# A minibinder against a Streptomyces gas vesicle synthesis protein

The surface covered by this binder, on a gas vesicle synthesis protein from Streptomyces, combined a leucine-rich helical stretch with a short strand and its adjoining loops. Charged side chains lay among and beside the nonpolar ones.

Target sequence: MRVRPSFGPAPRAGAPRARQGGEAEATHPFAEEDPMSATAPDMATYVYAVRRCGGDVHLTGHPEGAMVRLLPFGALVAVVQDVPLRALGGPAALRRLLAPELLEPLGRLHRELVHAAGATGPTVALPVGTCYANDVRARAALEEQEERFGAALHRVTGTARATGRVERDTLARKQP

Starting binder, 80 residues: MQRFRRTDPDGNELVVEIDEDDNAARVRRPDGTLLAETPMRMRAADVEMAAAYIDPAKGTVELATLNKEGDINIYVIPRQ

Predicted starting complex, target first:
């Protein structure tokens, strides 16, 4: 209830569902009331960009995803979307994610979203394909870099329009 | 160091090396030739799976990594 308030579907699924032929044997809960493994996250938190304030943004993201939304982290907000793992290739299909018919449309919608967000205020883009298993992990990763995002946002704030940066991978000078 | 050897859709055998000391990924051919490298945006020690693809039209190597927590990153790296 503590740990598991909701349990099982309909209450014992009706009386005639005999369990093992015992008679009034209680169905122990251990068993199968963990459909969580069957519903292991099919969705990921896709991160498009970072802004200093949310503002009103009506942005279109991946068509198979939920509505684009804002995720606060520290003093900043990220523009994110819940996207099905299958649309991103998922663990068993990483090679499919790299296929051009999946990656090119993803890159295009990412850049278009960042462009639209930049029209309403300073915005710093994340690299295409930045996904986390859930919001908690996304927030934690973004917070580790909050100062770098803040500095990047400060640099673009001085321009007439936000420069959406689709960051390329940067090879460190000194190979870190 | 972790290594993931896979064949890309065009039949190229590629080895993705995940270097925990440098927190970096490198894509090589089986003979050791380095095709691309990049710093990683997730902890290298947590990587569970990786795959790479050579995009001949763009001259890039594209890399995807998945960690044990389910995070995914994609990198588009100029080919060396």

Every structure described here was predicted, and every binding outcome was inferred from those models without measurement. Each mutant was made from the reference, meaning the best design up to that point, and compared with it.

In the starting model, binder strands 5 and 6 lay against target Leu94, Arg95, Leu98, Pro100 and Leu103. Binder strand 7 formed backbone hydrogen bonds with target Gly129 and Cys131.

## The binder's sheet and its pairing strand

The A51V mutant was far inferior by the score. In the reference, binder Ala51 on strand 5 rested against target Arg95, whereas the mutant could not be placed on the target with confidence. Valine branches right beside the backbone, and the space between sheet and helix was probably too shallow for it.

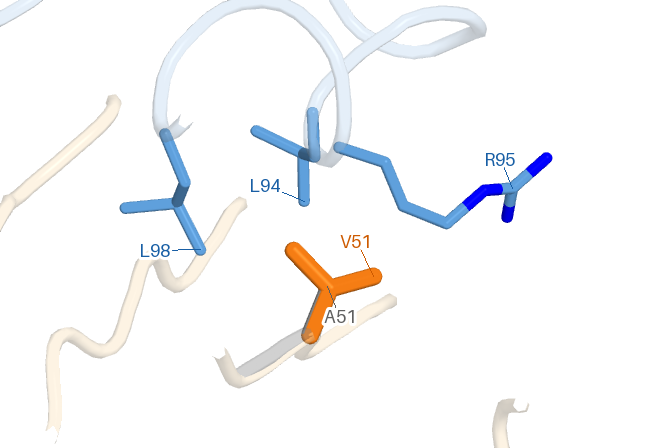
A51V laid onto the reference pose, with the old side chain gray, the new one orange, and target Leu94, Arg95 and Leu98 blue. Dashes in these pictures mark polar contacts in a single prediction; the text goes by what most predictions agree on, which may be fewer bonds.

T38V, on strand 4, was predicted to weaken binding. Binder Thr38 had no consistent partner on the target, yet exchanging its hydroxyl for a methyl group left the docking uncertain. The contacts did not explain the loss.

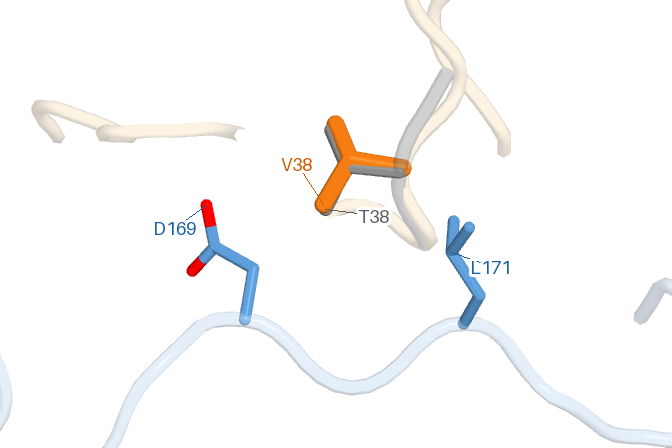
T38V superimposed on the reference pose, near target Asp169 and Leu171.

At the adjacent position, E37W was predicted to destabilize the complex greatly. Binder Glu37 likewise lacked a lasting target contact, and no reliable binding mode emerged with tryptophan. A bulky ring in place of a carboxylate may have disturbed the binder's own surface or obstructed its approach.

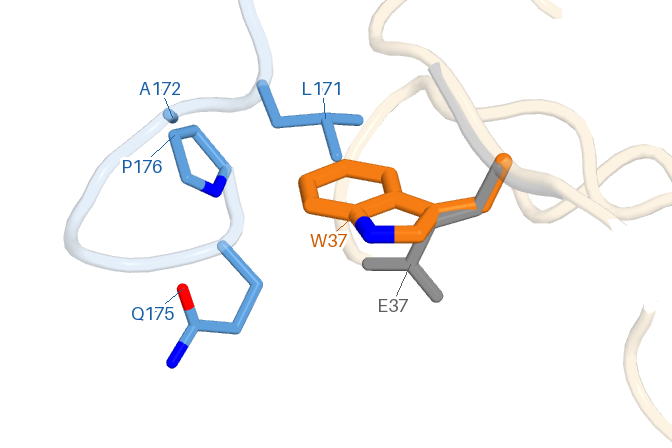
E37W overlaid on the reference pose, with target Leu171, Ala172, Gln175 and Pro176.

With I74H, the modelled interface deteriorated sharply. Binder Ile74 on strand 7 had nestled against target Leu97, Leu103 and Gly129 while its backbone hydrogen-bonded to that glycine. The mutant had no dependable placement, suggesting that a polar imidazole was poorly suited to this nonpolar junction of helix and strand.

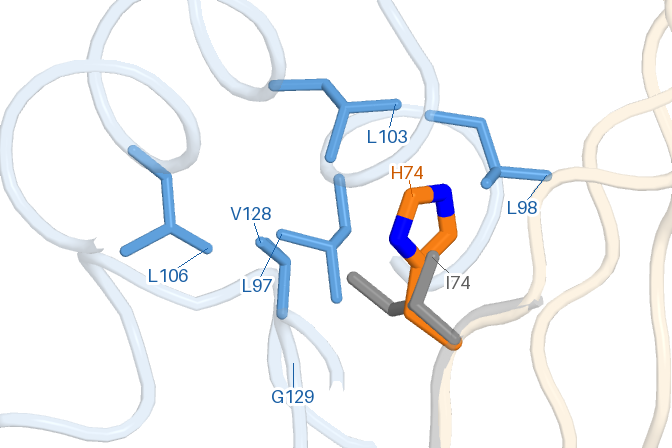
I74H in the reference pose, among target Leu97, Leu98, Leu103 and Gly129.

V76I, farther along strand 7, was far superior by the score and replaced the starting design as the reference. Neither valine nor isoleucine touched the target consistently. The binder shifted, however, and its Pro39 came against target Asp169. The extra carbon may have acted indirectly, through packing within the binder.

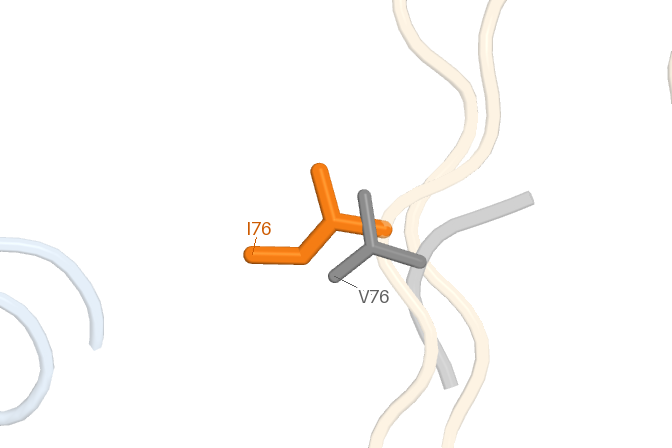
V76I, with no target residue close enough to be drawn.

N23Y+D46S+A64L was predicted to weaken binding severely. Binder Ala64 on strand 6 had fitted against target Leu94 and Leu98, while Asn23 on strand 3 and the loop residue Asp46 had no regular target partners. The mutant's position was unresolved. Crowding by the larger Leu64 was a plausible cause, although the substitutions were not tested separately.

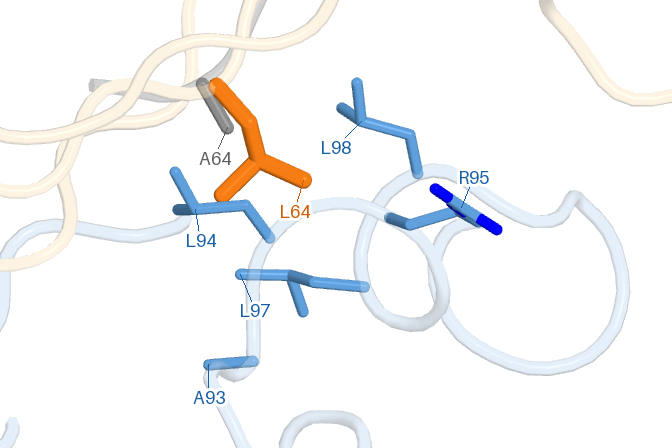
A64L laid onto the reference pose, beside target Leu94, Leu97 and Leu98.

## The loops and their flanking strands

E69Y was predicted to stabilize the complex and was carried forward. In the binder loop preceding strand 7, both glutamate and tyrosine lay against target Arg137. An aromatic ring offers a broad face to a guanidinium group, which may have made the same contact more favorable in this setting.

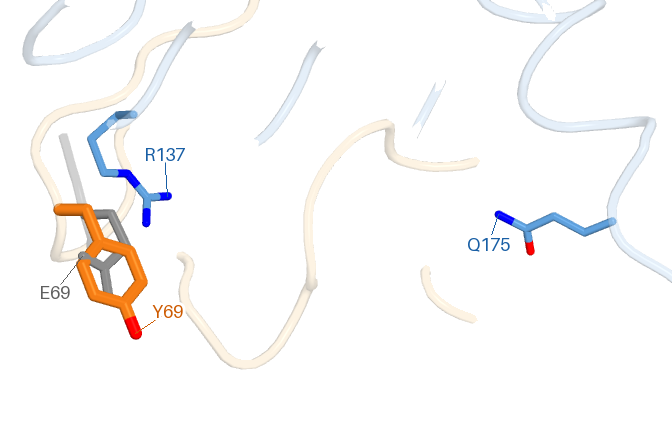
E69Y with target Arg137 and Gln175.

The modelled interface deteriorated greatly with T38N+I74W+Y75D. Binder Thr38 had only grazed target Asp169, and Tyr75 had no persistent contact, but Ile74 had been seated against target Leu97, Leu103 and Gly129. No convincing complex was obtained. Tryptophan may have overfilled the site where histidine also fared badly, though aspartate, a poor strand former, could also have unsettled strand 7.

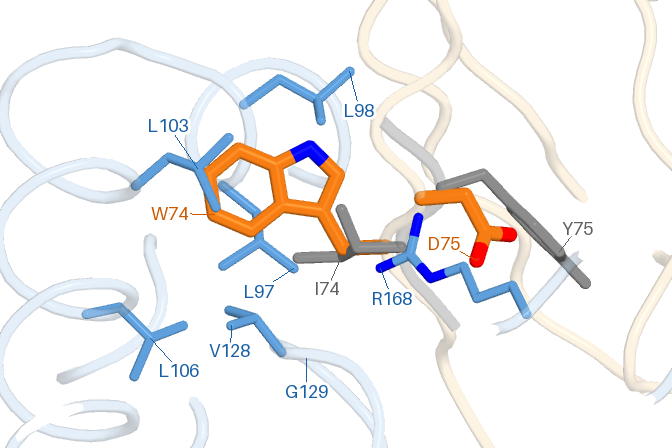
I74W and Y75D overlaid on the reference pose, with target Leu97, Leu103, Gly129 and Arg168.

P9L was predicted to strengthen binding, and this mutant became the reference. Binder Pro9, in the loop after strand 1, had merely brushed target Arg95; leucine settled against both Arg95 and Ala99. The wider nonpolar contact apparently outweighed the accompanying loss of a salt bridge between binder Lys58 and target Glu104.

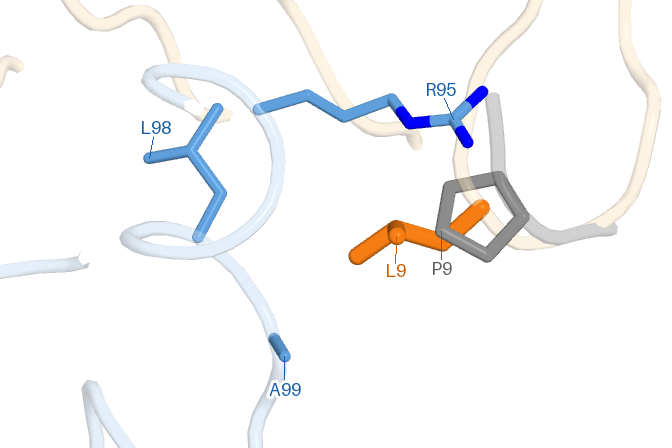
P9L with the old binder laid onto the new pose, beside target Arg95, Leu98 and Ala99.

Y53L left the score essentially unchanged and was not retained. On strand 5, binder Tyr53 had reached target Leu98 and Pro100, while leucine reached only Leu98. The binder moved and its Lys58 regained the salt bridge to target Glu104, perhaps offsetting the loss of the ring.

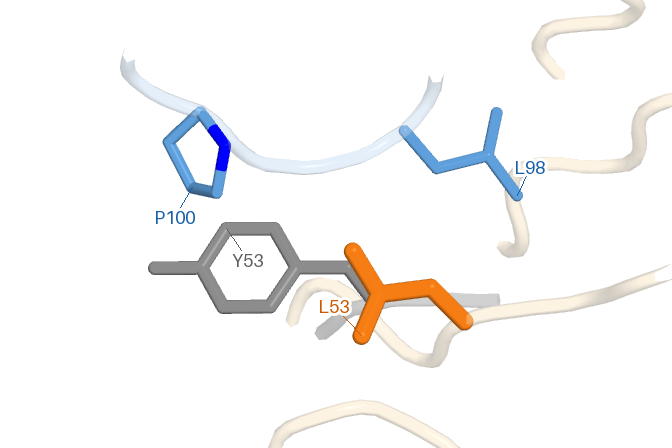
Y53L with target Leu98 and Pro100.

The loop substitution R41S was far inferior by the score. Binder Arg41 had leaned on target Pro127, but serine kept no regular contact and the binder changed position. Arginine supplies a long aliphatic stem as well as a charge, and that reach was probably what serine lacked.

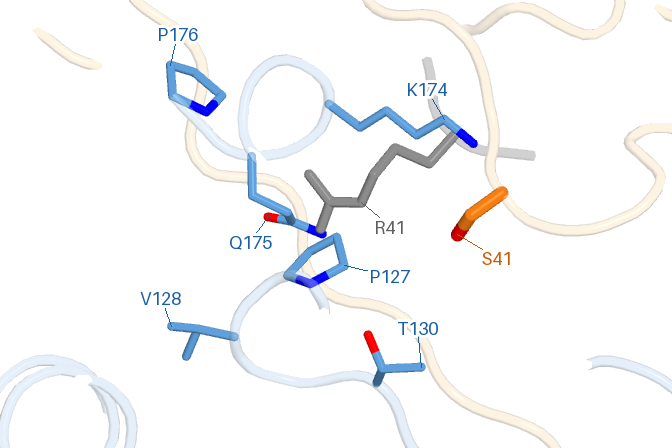
R41S with target Pro127, Val128, Thr130 and Lys174.

D71S, on strand 7, was predicted to destabilize the complex severely. Binder Asp71 had lain against target Tyr132, hydrogen-bonded to the backbone of Ala133 and formed a salt bridge with Arg137. The mutant could not be docked reliably. A short, neutral hydroxyl presumably could not replace a carboxylate that satisfied both a backbone donor and a positive charge.

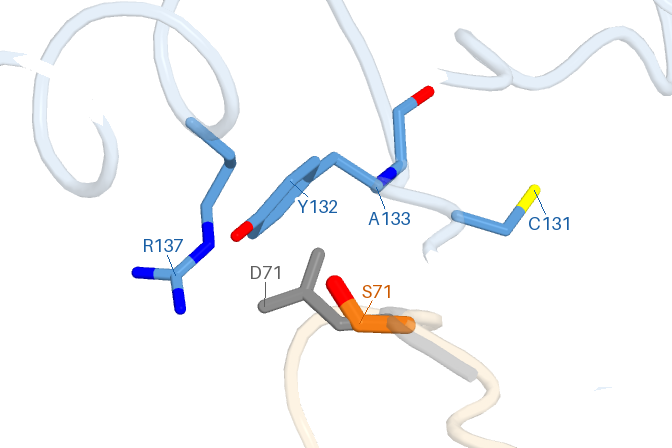
D71S superimposed on the reference pose, with target Cys131, Tyr132, Ala133 and Arg137.

## The target's N-terminal region and helical patch

With E48L+M49D+Y69E, the modelled interface improved, and all three substitutions passed into the reference. On strand 5, binder Leu48 lightly touched target Ser37 and Thr39, where glutamate had made no lasting contact. Binder Asp49 kept methionine's contact with target Leu94 and added Phe30, while the restored Glu69 stayed against target Arg137.

The binder also shifted, bringing its Leu66 against target Ala40 and adding packing between its Asp71 and target Arg137. No single substitution could be credited, and the result did not show whether giving up Tyr69 helped or was simply outweighed.

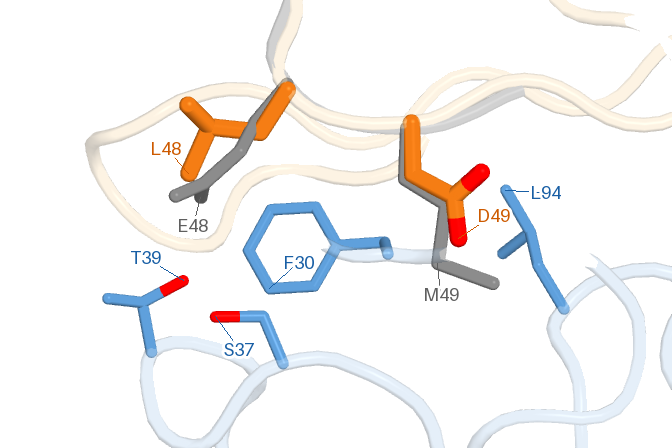
M49D and E48L with the old binder laid onto the new pose, near target Phe30, Ser37, Thr39 and Leu94.

L63Y, on strand 6, was predicted to weaken binding greatly. Both side chains only skimmed target Leu98, but the binder was displaced: its Glu62, Ala64 and Leu66 parted from target Leu98, Leu94 and Ala40, respectively. The larger ring seemed to have unseated the strand, at a cost that a new contact between binder Ile72 and target Leu94 did not repay.

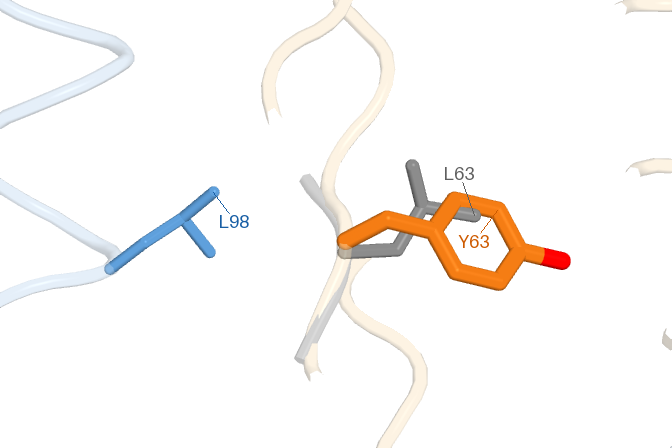
L63Y with the old binder overlaid on the new pose, beside target Leu98.

F4W+P39K+D49E was inferior by the score. On strand 1, binder Phe4 had rested on target His28, a contact that tryptophan did not keep. Lysine at binder position 39 traded glancing contacts with target Leu171 and Ala172 for one with Arg173, and Glu49 held target Leu94 but lost Phe30. Binder Leu66 also left target Ala40 as the pose changed. A looser hold on the N-terminal region was a likely cause, though it could not be assigned to one substitution.

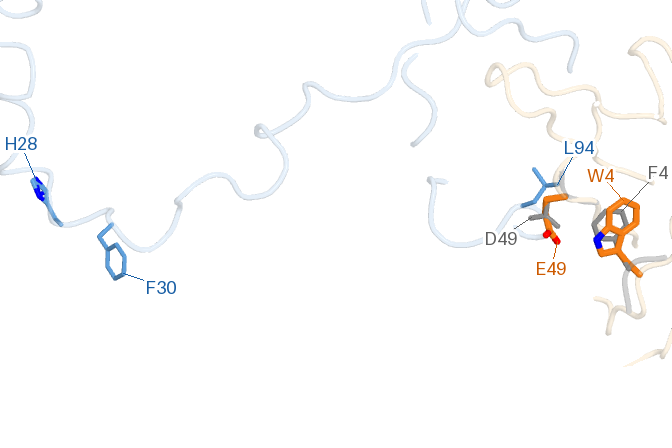
D49E and F4W with target His28, Phe30 and Leu94.

R3V made no appreciable difference to predicted binding, so the reference stood. Binder Arg3 on strand 1 had grazed target Ala24 and His28, whereas valine had no steady partner. The binder shifted and its Glu62 lost contact with target Leu98, suggesting that these interactions contributed little.

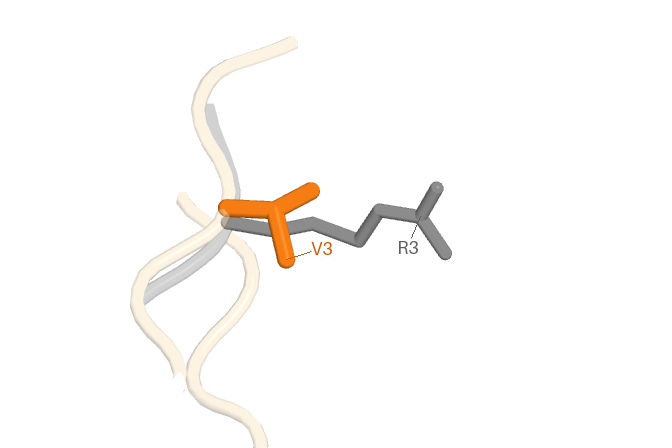
R3V, with no target residue near enough to appear.

F4H+A64T+D71F was predicted to destabilize the complex greatly. It altered the binder residues that met target His28, the Leu94 and Leu98 patch, and the site formed by Tyr132, Ala133 and Arg137, and no trustworthy pose remained. Given the D71S result, removing the carboxylate might have sufficed, but histidine at position 4 or a branched threonine at 64 could have contributed.

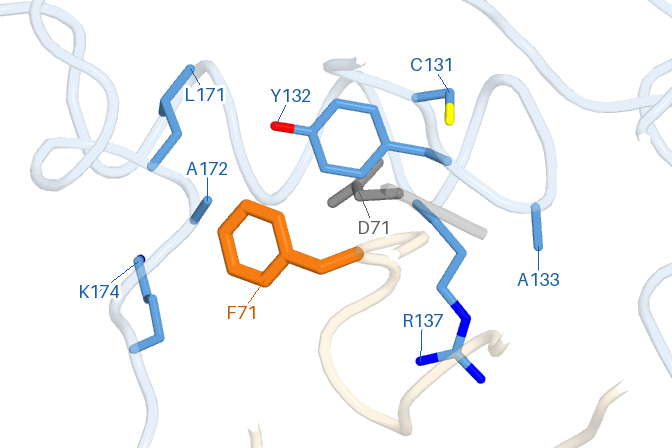
D71F with target Cys131, Tyr132, Ala133 and Arg137.

L48K was level with the reference by the score and was not adopted. Lysine gave up the light contacts with target Ser37 and Thr39. As the binder moved, its Ile74 gained target Leu97, while its Glu62 and Leu66 lost target Leu98 and Ala40. Position 48 therefore appeared not to require a hydrophobic side chain.

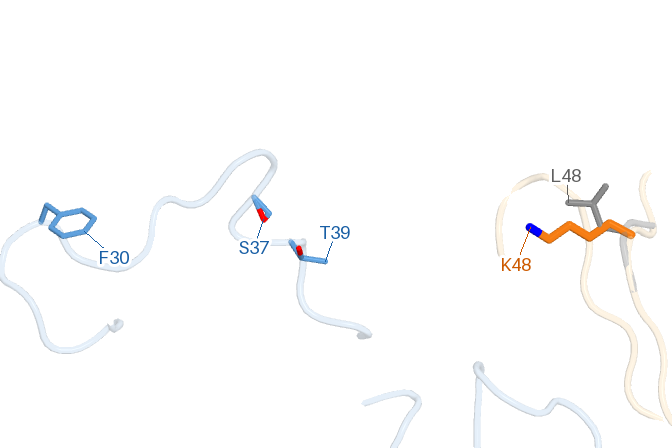
L48K with target Phe30, Ser37 and Thr39.

## The interface as a whole

The best design was the reference established by E48L+M49D+Y69E, which differed from the start by P9L+E48L+M49D+V76I. It was far superior to the start by the score, and its interface was predicted with confidence.

Final binder: MQRFRRTDLDGNELVVEIDEDDNAARVRRPDGTLLAETPMRMRAADVLDAAAYIDPAKGTVELATLNKEGDINIYIIPRQ

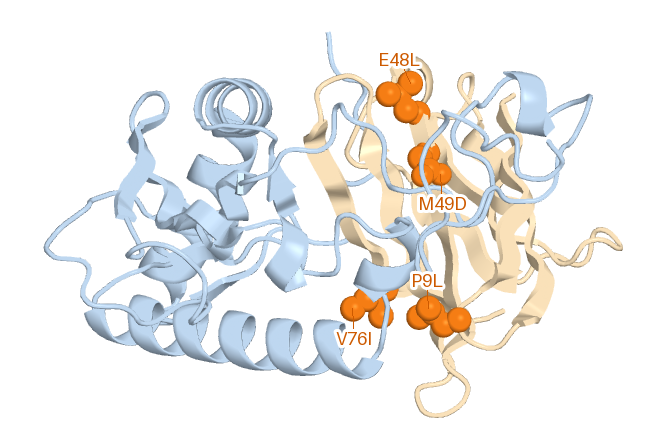
The whole final complex, with the target pale blue, the binder pale orange, and the side chains that differ from the start as orange spheres.

The predictions favored a binder that paired with the target's strand while laying a sheet across its helical leucines. On strand 7, binder Ile72 and Ile74 supplied backbone hydrogen bonds to target Cys131 and Gly129, along with aliphatic side chains for Leu97 and Leu103. Binder Asp71 placed a carboxylate at target Ala133 and Arg137. Against the helix, the favored pattern was small residues at binder positions 51 and 64, flanked by Leu66 and either tyrosine or leucine at 53.

Around this core, the models preferred leucine at binder position 9 to cover target Arg95 and Ala99, a long arginine at 41 to reach target Pro127, and isoleucine at 76 despite its lack of direct contact. Binder Phe4 and Asp49 met the N-terminal region, although their separate contributions remained unknown, while positions 3 and 48 tolerated the changes tried.

The predictions argued against added bulk at binder positions 51 and 63, histidine at 74, and serine at 41 or 71. Larger residues at 64 and 74 were also suspect, though tested only in combinations. E37W and T38V were disfavored too, so a position without a steady target contact could not be assumed free to vary.